Substitutions in a minibinder against Cas2

The surface covered by this 91-residue helical minibinder lay mostly on the β-strands of the CRISPR-associated endoribonuclease Cas2. It was largely aliphatic and aromatic, with an aspartate and a glutamine offering polar contacts.

Target: MYIILVYDIQVERVAKVCKYLRQHLNWIQNSVFEGQLTKAQFARVKSGLAALTDPEKDSIIIYQLRDARWMNKEVMGVDKNPATNLL

Starting binder: MPRLSKRILIGLMKLALRYLRAASSPESLRAARALGEAIRIVQAGERPSPEEVERLFEAIFSNPVFRRFVEEFRELKEELERKLRELAARR

Computed backbone of the complex, before any changes:
């Protein structure tokens, strides 16, 4: 499964969370990670995030997408209409 | 559903901006410019005019690349609309 993870994490925890996320996902930009994960890998990432975050102060949103590897390839310069290439 | 925090909203807007710039058509670059303006307004907490808000909505929300993006990131359009209208309504 391909995921995009967006977060708002308190400053005292954000460095540790980012270090953990870099072990499993790719950093896109501030507060955003992406990656292709198996179901088992995704479960491990969620468990690790739960251990590192405070649900009353931190916010994480995870989008499960279709495999966006073709989207990143198409968007980076080979296709102006990435949606039509999905058939 | 919980509302998006300001940081998450800006994160999604910046992600959408990457997609618009990569598409690089004149229409997508106009939408990217409008989205960049919206990002600045939200970050600064400025008060846009109602006319500016409607112009930004038309430029951003009518764009096909942005429409595709919000099919996957469904909260973005509603939360951006809510935030810009909220800012415009302040005195």
């Amino acid at each position: 499964m391909y995921i995009i993870l967006v977060y708002d994490i308190q400053v005292e925890r954000v460095a540790k969370v980012c270090k953990y996320l870099r072990q499993h996902l790719n950093w896109i930009q501030n507060s955003v990670f992406e990656g292709q994960l198996t179901k088992a890998q995704f479960a491990r990432v969620k468990s690790g995030l739960a251990a590192l975050t405070d649900p009353e102060k931190d916010s994480i949103i995870i989008y499960q997408l279709r495999d966006a590897r073709w989207m990143n390839k198409e968007v980076m310069g080979v296709d102006k209409n990435p949606a039509t290439n999905l058939l | 559903m919980p509302r998006l925090s300001k940081r998450i909203l800006i994160g999604l807007m910046k992600l959408a901006l990457r997609y618009l710039r990569a598409a690089s058509s004149p229409e997508s670059l106009r939408a990217a410019r409008a989205l960049g303006e919206a990002i600045r307004i939200v970050q600064a907490g400025e008060r846009p005019s109602p006319e500016e808000v409607e112009r930004l909505f038309e430029a951003i929300f009518s764009n096909p690349v942005f429409r595709r993006f919000v099919e996957e990131f469904r909260e973005l359009k509603e939360e951006l609309e809510r935030k810009l209208r909220e800012l415009a309504a302040r005195r």

All the structures were predicted, and every verdict on binding was computed from their interfaces rather than measured.

At the start, binder S5 and R7 engaged target D8, while the first helix laid I8, L12, L15 and Y19 across the surface. The fourth helix and the loop after it supplied another group of contacts, including binder F73 against target I4 and Y63. Each variant was made from the best design so far, the baseline, and its substitutions were kept only if it did better.

1. What L4→Y/R7→Y/R68→K produced was far weaker predicted binding. In the baseline, binder L4 had only grazed target I61, R7 had formed a salt bridge with target D8, and R68 had rested on target L86. The variant could not be placed reliably on Cas2. Tyrosine cannot replace arginine in an ion pair, which made position 7 a plausible cause, although the substitutions were not tested separately.

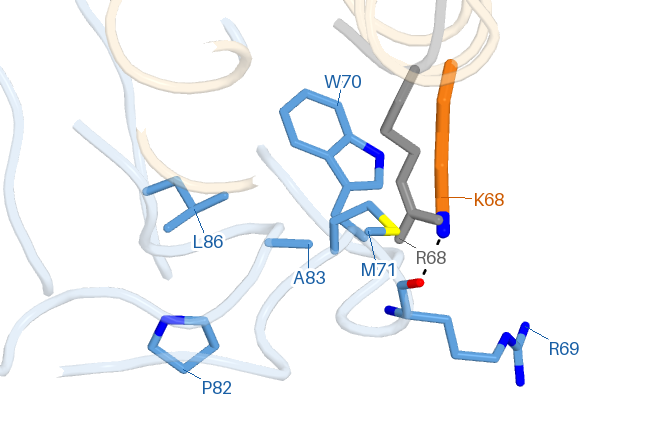
Binder R68→K is shown with the old side chain in gray, the new one in orange, and target residues including W70, P82 and L86 in blue. The close-ups each come from a single predicted structure, whose polar contacts are dashed; only those that persist from model to model count as bonds in the text.

2. Following R7→I/L12→F/R68→L, the target was predicted to be bound far less well than by the baseline. No trustworthy arrangement of the complex emerged. Isoleucine removed the charge that had paired with target D8, and phenylalanine put a rigid ring where binder L12 had fitted against target Y63. Either could have hurt, as could shortening the side chain that had reached target L86 from position 68.

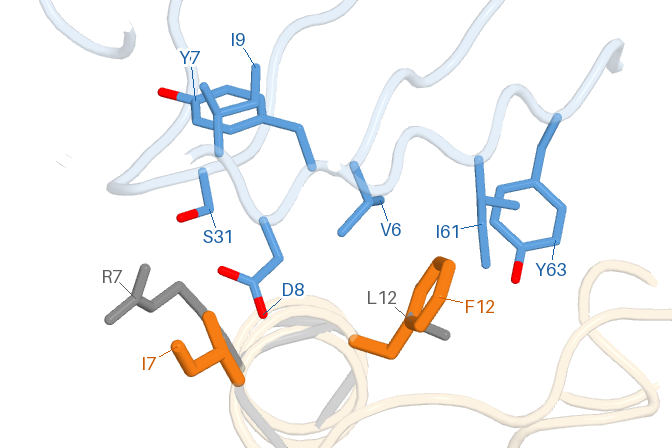
Binder R7→I/L12→F is laid onto the earlier design's pose, near target V6, D8, I61 and Y63.

3. In comparison to the baseline, the binder carrying I8→A/L15→M/E75→Q showed a large loss of predicted affinity. Binder I8, in the first helix, had nestled among target V6, Y7, D8, S59 and I61, a space alanine would probably leave underfilled. Binder L15 had touched target I28, and E75 had hydrogen-bonded to target Y63. With the variant's position uncertain, the loss could not be apportioned among them.

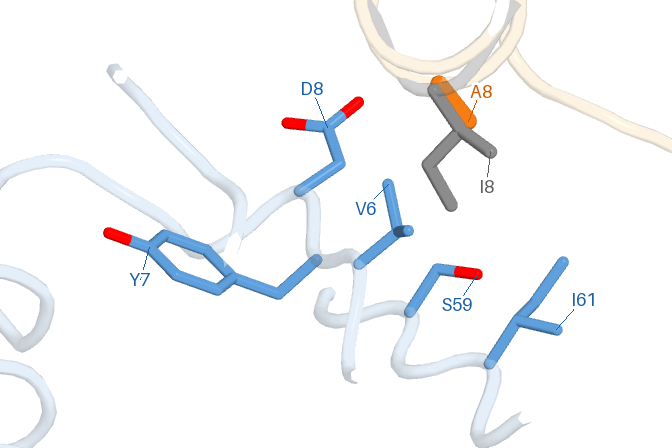
Binder I8→A is overlaid on the earlier pose, among target V6, Y7, D8, S59 and I61.

4. E72→A/F73→M produced much weaker modelled binding. Binder E72, at the end of the fourth helix, had leaned on target L65, and the loop residue F73 had packed against target I4 and Y63. The variant found no convincing seat. Trimming one side chain while exchanging its neighbour's flat ring for a flexible thioether may have left this end of the interface poorly supported.

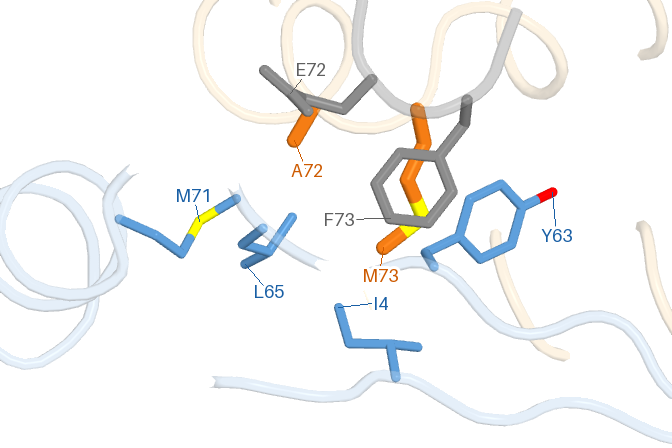
Binder E72→A/F73→M is shown beside target I4, Y63, L65 and M71.

5. Following S5→T/E75→P, the target was predicted to be bound far better, and this variant became the baseline. Both positions lay in binder loops. Threonine kept serine's hydrogen bond and packing with target D8 while adding a methyl group. Proline gave up the glutamate's hydrogen bond to target Y63 and scarcely touched that residue, but the backbone of binder R74 now bonded to it instead. Proline restricts backbone rotation, so it may have held the loop in a shape suited to Y63, though the threonine could also have contributed.

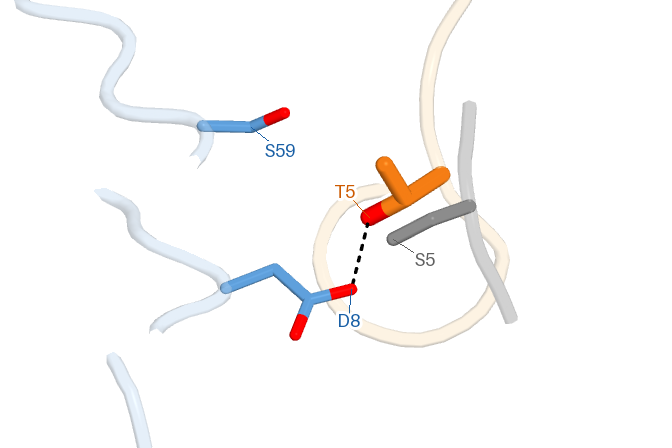
Binder S5→T is shown next to target D8 and S59.

6. Against the new baseline, the binder carrying R68→Y/R74→Y showed a steep fall in computed affinity. In that baseline, binder R68 lay on target W70 and R74 made its backbone bond to target Y63. Tyrosine could in principle do both jobs, and the variant gave no dependable complex to inspect, so the contacts did not explain the result.

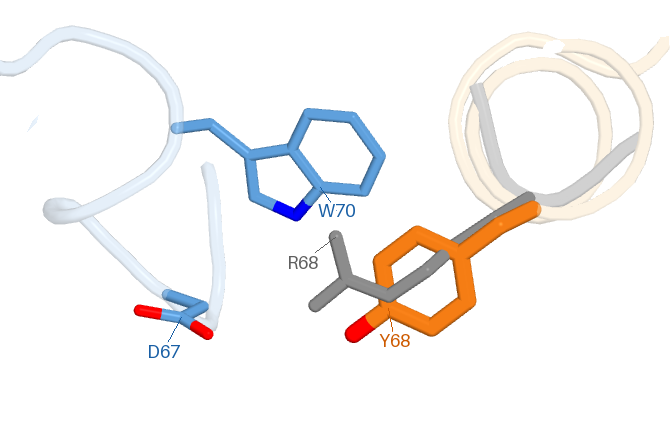
Binder R68→Y is superimposed on the earlier pose, with target D67 and W70.

7. What G11→W/E72→Q produced was far weaker predicted binding. Binder G11 had brought the first helix close enough for a backbone hydrogen bond to target Q29, whereas E72 now only brushed target Y63, L65, R66 and W70. The variant's placement was unresolved. An indole at such a close approach probably crowded the target, although an effect of removing the charge at position 72 could not be excluded.

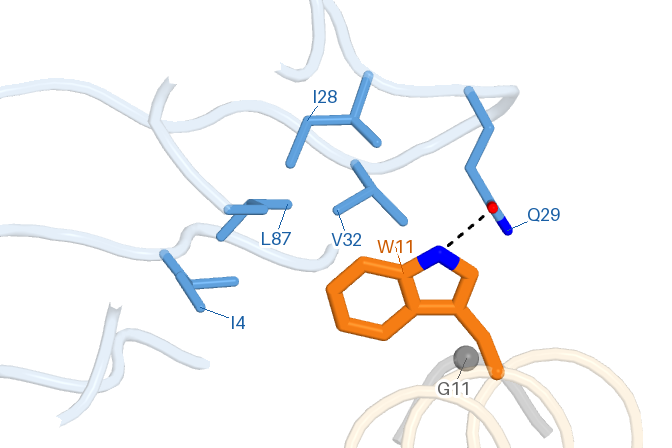
Binder G11→W is shown with target I4, I28, Q29, V32 and L87.

8. After R7→Y/F73→M, the target was expected to be bound much less well. Binder Y7 still lay against target D8 and gained packing and a hydrogen bond with target S31, but the salt bridge was gone. Binder M73 kept target I4 and Y63 yet lost target L65, which the phenylalanine had reached in this baseline. Binder L15 also picked up target I4. The new contacts apparently did not make up for the missing ion pair, the missing ring, or both.

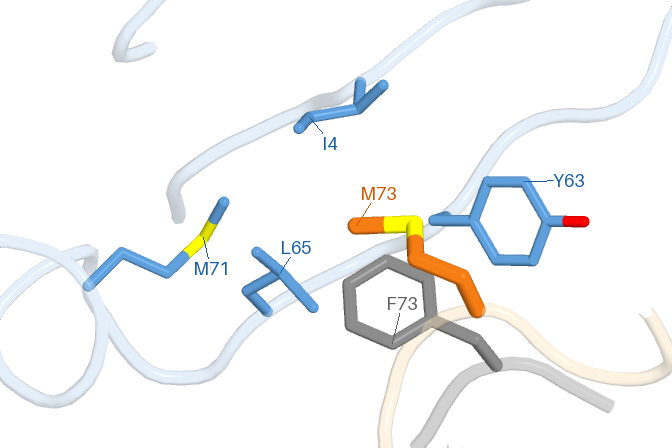
Binder F73→M is shown against target I4, Y63, L65 and M71.

9. Compared with the baseline, the binder carrying Y19→H/F69→L showed a large loss of modelled affinity. From the first helix, binder Y19 had hydrogen-bonded to the backbone of target W70 and packed against target W70, M71 and V75. Binder F69 had met the same tryptophan from the fourth helix. No reliable binding mode remained, perhaps because the smaller replacements covered this hydrophobic patch less fully.

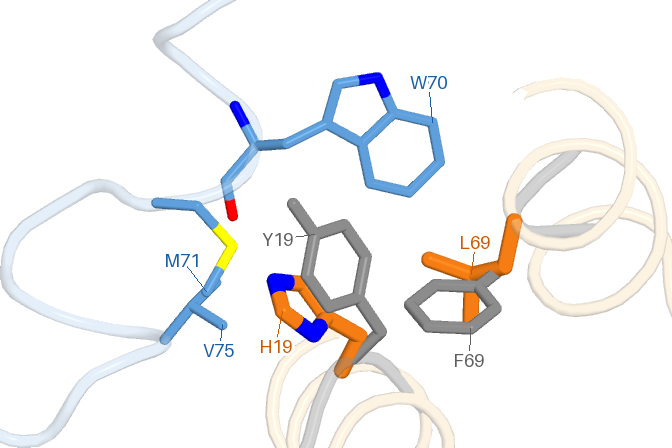
Binder Y19→H/F69→L is laid onto the earlier pose, beside target W70, M71 and V75.

10. F69→L/R74→Q produced weaker predicted binding, though the drop was less severe. Binder L69 still touched target W70, and Q74 preserved the backbone bond to target Y63, so the contacts offered no clear cause. Since the complex survived F69→L here, the heavier loss in the previous variant probably involved Y19→H.

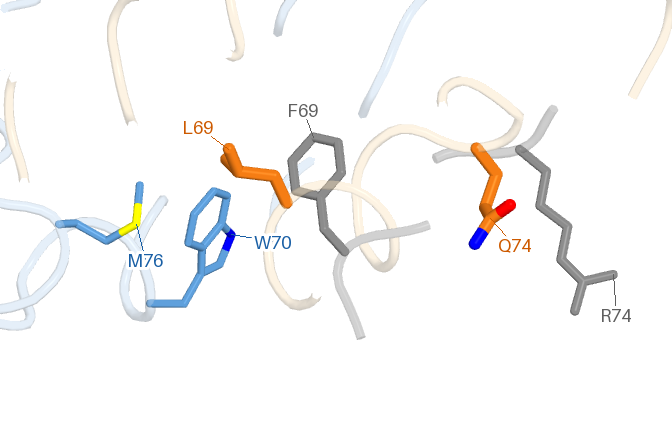
Binder F69→L/R74→Q is shown with target W70 and M76.

11. Following L12→M/V65→A, the target was predicted to be bound far worse than by the baseline. Binder L12 had sat against target V6 and Y63, while V65, in the fourth helix, had made no consistent contact with Cas2. The variant could not be positioned with confidence. Methionine may have fitted the strands less snugly than branched leucine, or alanine may have loosened the binder's own packing.

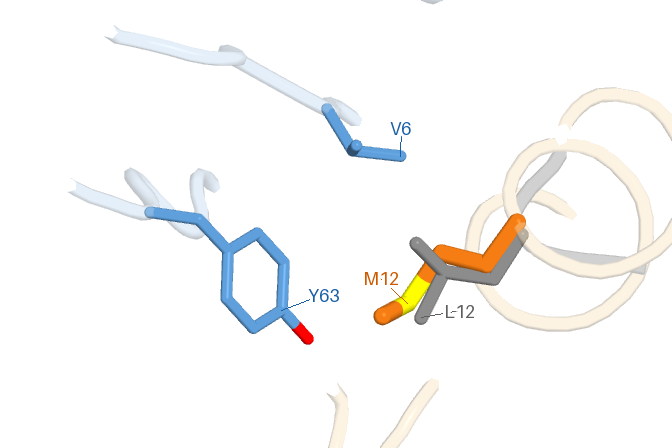
Binder L12→M is overlaid on the earlier pose, next to target V6 and Y63.

12. Relative to the baseline, the binder carrying R18→M/R68→W/E72→Q showed a large drop in computed affinity. Binder R18 had rested on target I28 and R68 on target W70, while E72 had made only glancing contacts. All three substitutions removed a charge. Methionine and tryptophan might seem natural partners for those nonpolar target residues, but no credible complex formed, and the old contacts did not reveal why.

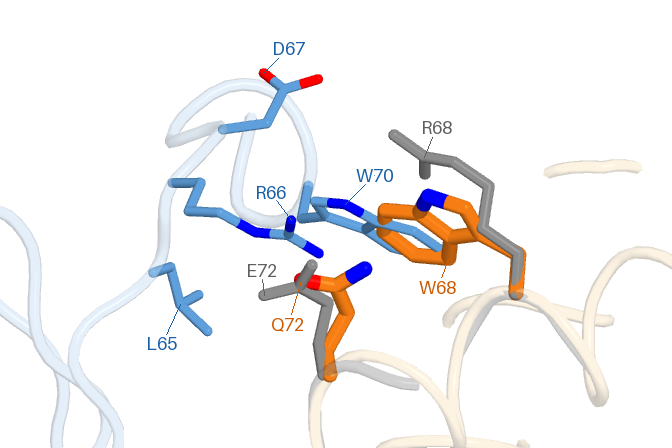
Binder R68→W/E72→Q is superimposed on the earlier pose, near target L65, R66, D67 and W70.

13. What G11→A/Q43→E/R74→P produced was tighter predicted binding, and all three substitutions passed into the baseline. Binder A11 kept the backbone bond to target Q29, so a methyl group was tolerated there. P74 retained the backbone bond to target Y63 and now packed against it too. Position 43, in the binder's second helix, made no lasting target contact before or after, and binder R18 lost its contact with target I28. Alanine may have steadied the first helix, and a proline beside P75 may have stiffened the loop, but no substitution could be credited alone.

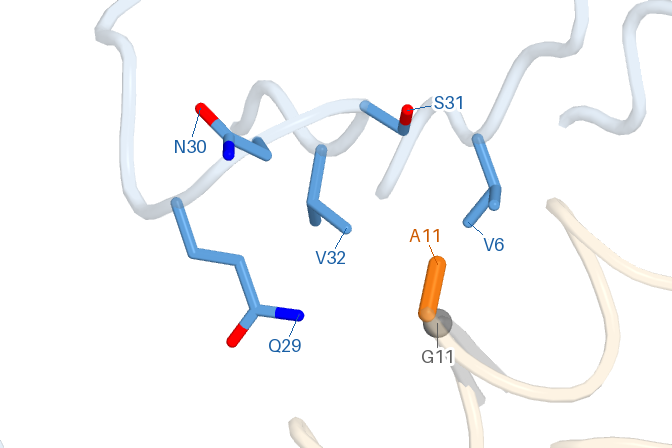
Binder G11→A is shown with target V6, Q29, N30, S31 and V32.

14. Following I8→D/A23→V, the target was expected to be bound far less well than by this baseline. The variant had no well-defined place on Cas2. Binder A23 had lacked any stable target contact, so suspicion fell on position 8. There a carboxylate would have faced nonpolar target V6 and I61 and the like charge of target D8, an unfavourable place to shed its water.

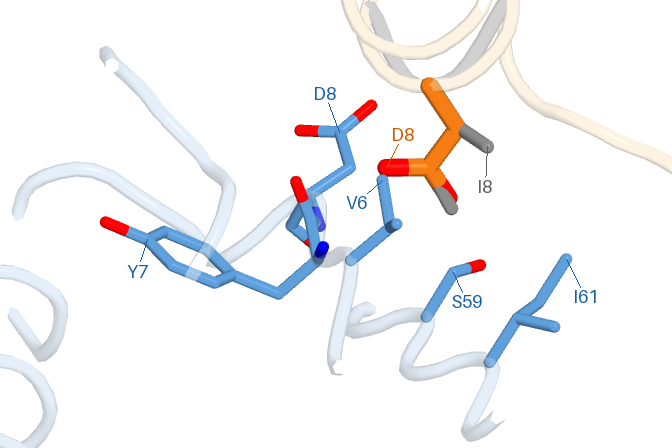
Binder I8→D is laid onto the earlier pose, among target V6, Y7, D8, S59 and I61.

15. In comparison to the baseline, the binder carrying E72→R/F73→Y showed a large loss of predicted affinity. By now binder E72 formed a salt bridge with target R66 and lay against target L65 and W70, while F73 was surrounded by target I4, Y63, L65 and M71. The modelled complex was too uncertain to read. Arginine presumably turned an attraction into a repulsion, and the tyrosine hydroxyl may have fitted poorly in a largely nonpolar site.

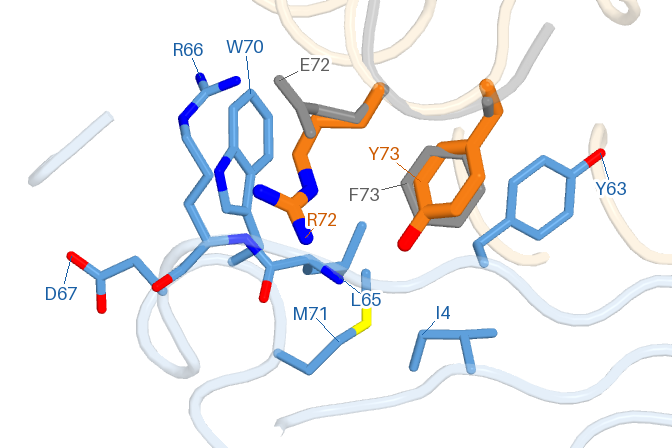
Binder E72→R/F73→Y is overlaid on the earlier pose, with target residues including I4, Y63, L65, R66 and W70.

16. I8→A/Y19→M/F73→H produced far weaker modelled binding. The binder sat differently on the target. Its A8 had left the site around target V6 and I61 and merely skimmed target A83 and L87. Binder M19 lay on target I4 and Y63, whereas the tyrosine had contacted target W70. Binder H73 hydrogen-bonded to target Y63 and packed against it and target P82. Shrinking three packing residues together probably removed too much of what had defined the original fit.

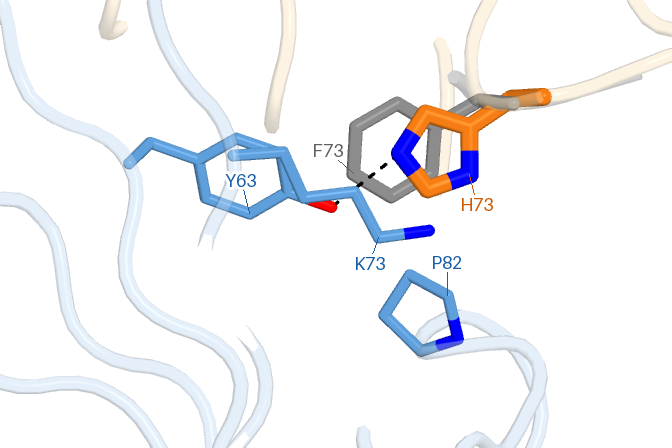
Binder F73→H is shown with the old binder laid onto the new pose, near target Y63, K73 and P82.

The best design overall was variant 13, which carried S5→T/G11→A/Q43→E/R74→P/E75→P. It was predicted to bind far better than the starting binder, and its interface was modelled with confidence.

Final binder: MPRLTKRILIALMKLALRYLRAASSPESLRAARALGEAIRIVEAGERPSPEEVERLFEAIFSNPVFRRFVEEFPPLKEELERKLRELAARR

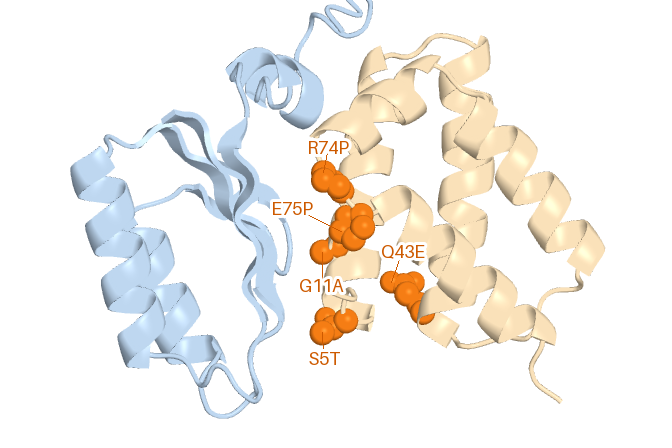
The whole final complex is shown with the target in pale blue, the binder in pale orange, and the side chains that differ from the start as orange spheres.

The predictions favoured a hydrophobic centre on the target's strands: branched binder I8 against target V6 and I61, L12 against target Y63, and the ring of F73 among target I4, Y63, L65 and M71. Binder L15 and A22 extended the packing to target M71 and V75, and aromatic Y19 and long-chained R68 covered target W70. Complementary charges accompanied this packing, with binder R7 paired to target D8 and E72 to target R66, and a small hydroxyl-bearing residue at binder position 5 also bonded to D8. The best model had a small residue at position 11, beside target Q29, and prolines at 74 and 75, where the binder's backbone met target Y63.

The predictions went against variants that removed the charge at binder position 7 or reversed it at 72, made position 8 small or acidic, put great bulk at 11, or replaced L12, Y19, R68, F69 or F73. Because every variant combined substitutions, these preferences remained inferences, best supported at positions such as 7, 8 and 73, where different replacements repeatedly accompanied large predicted losses.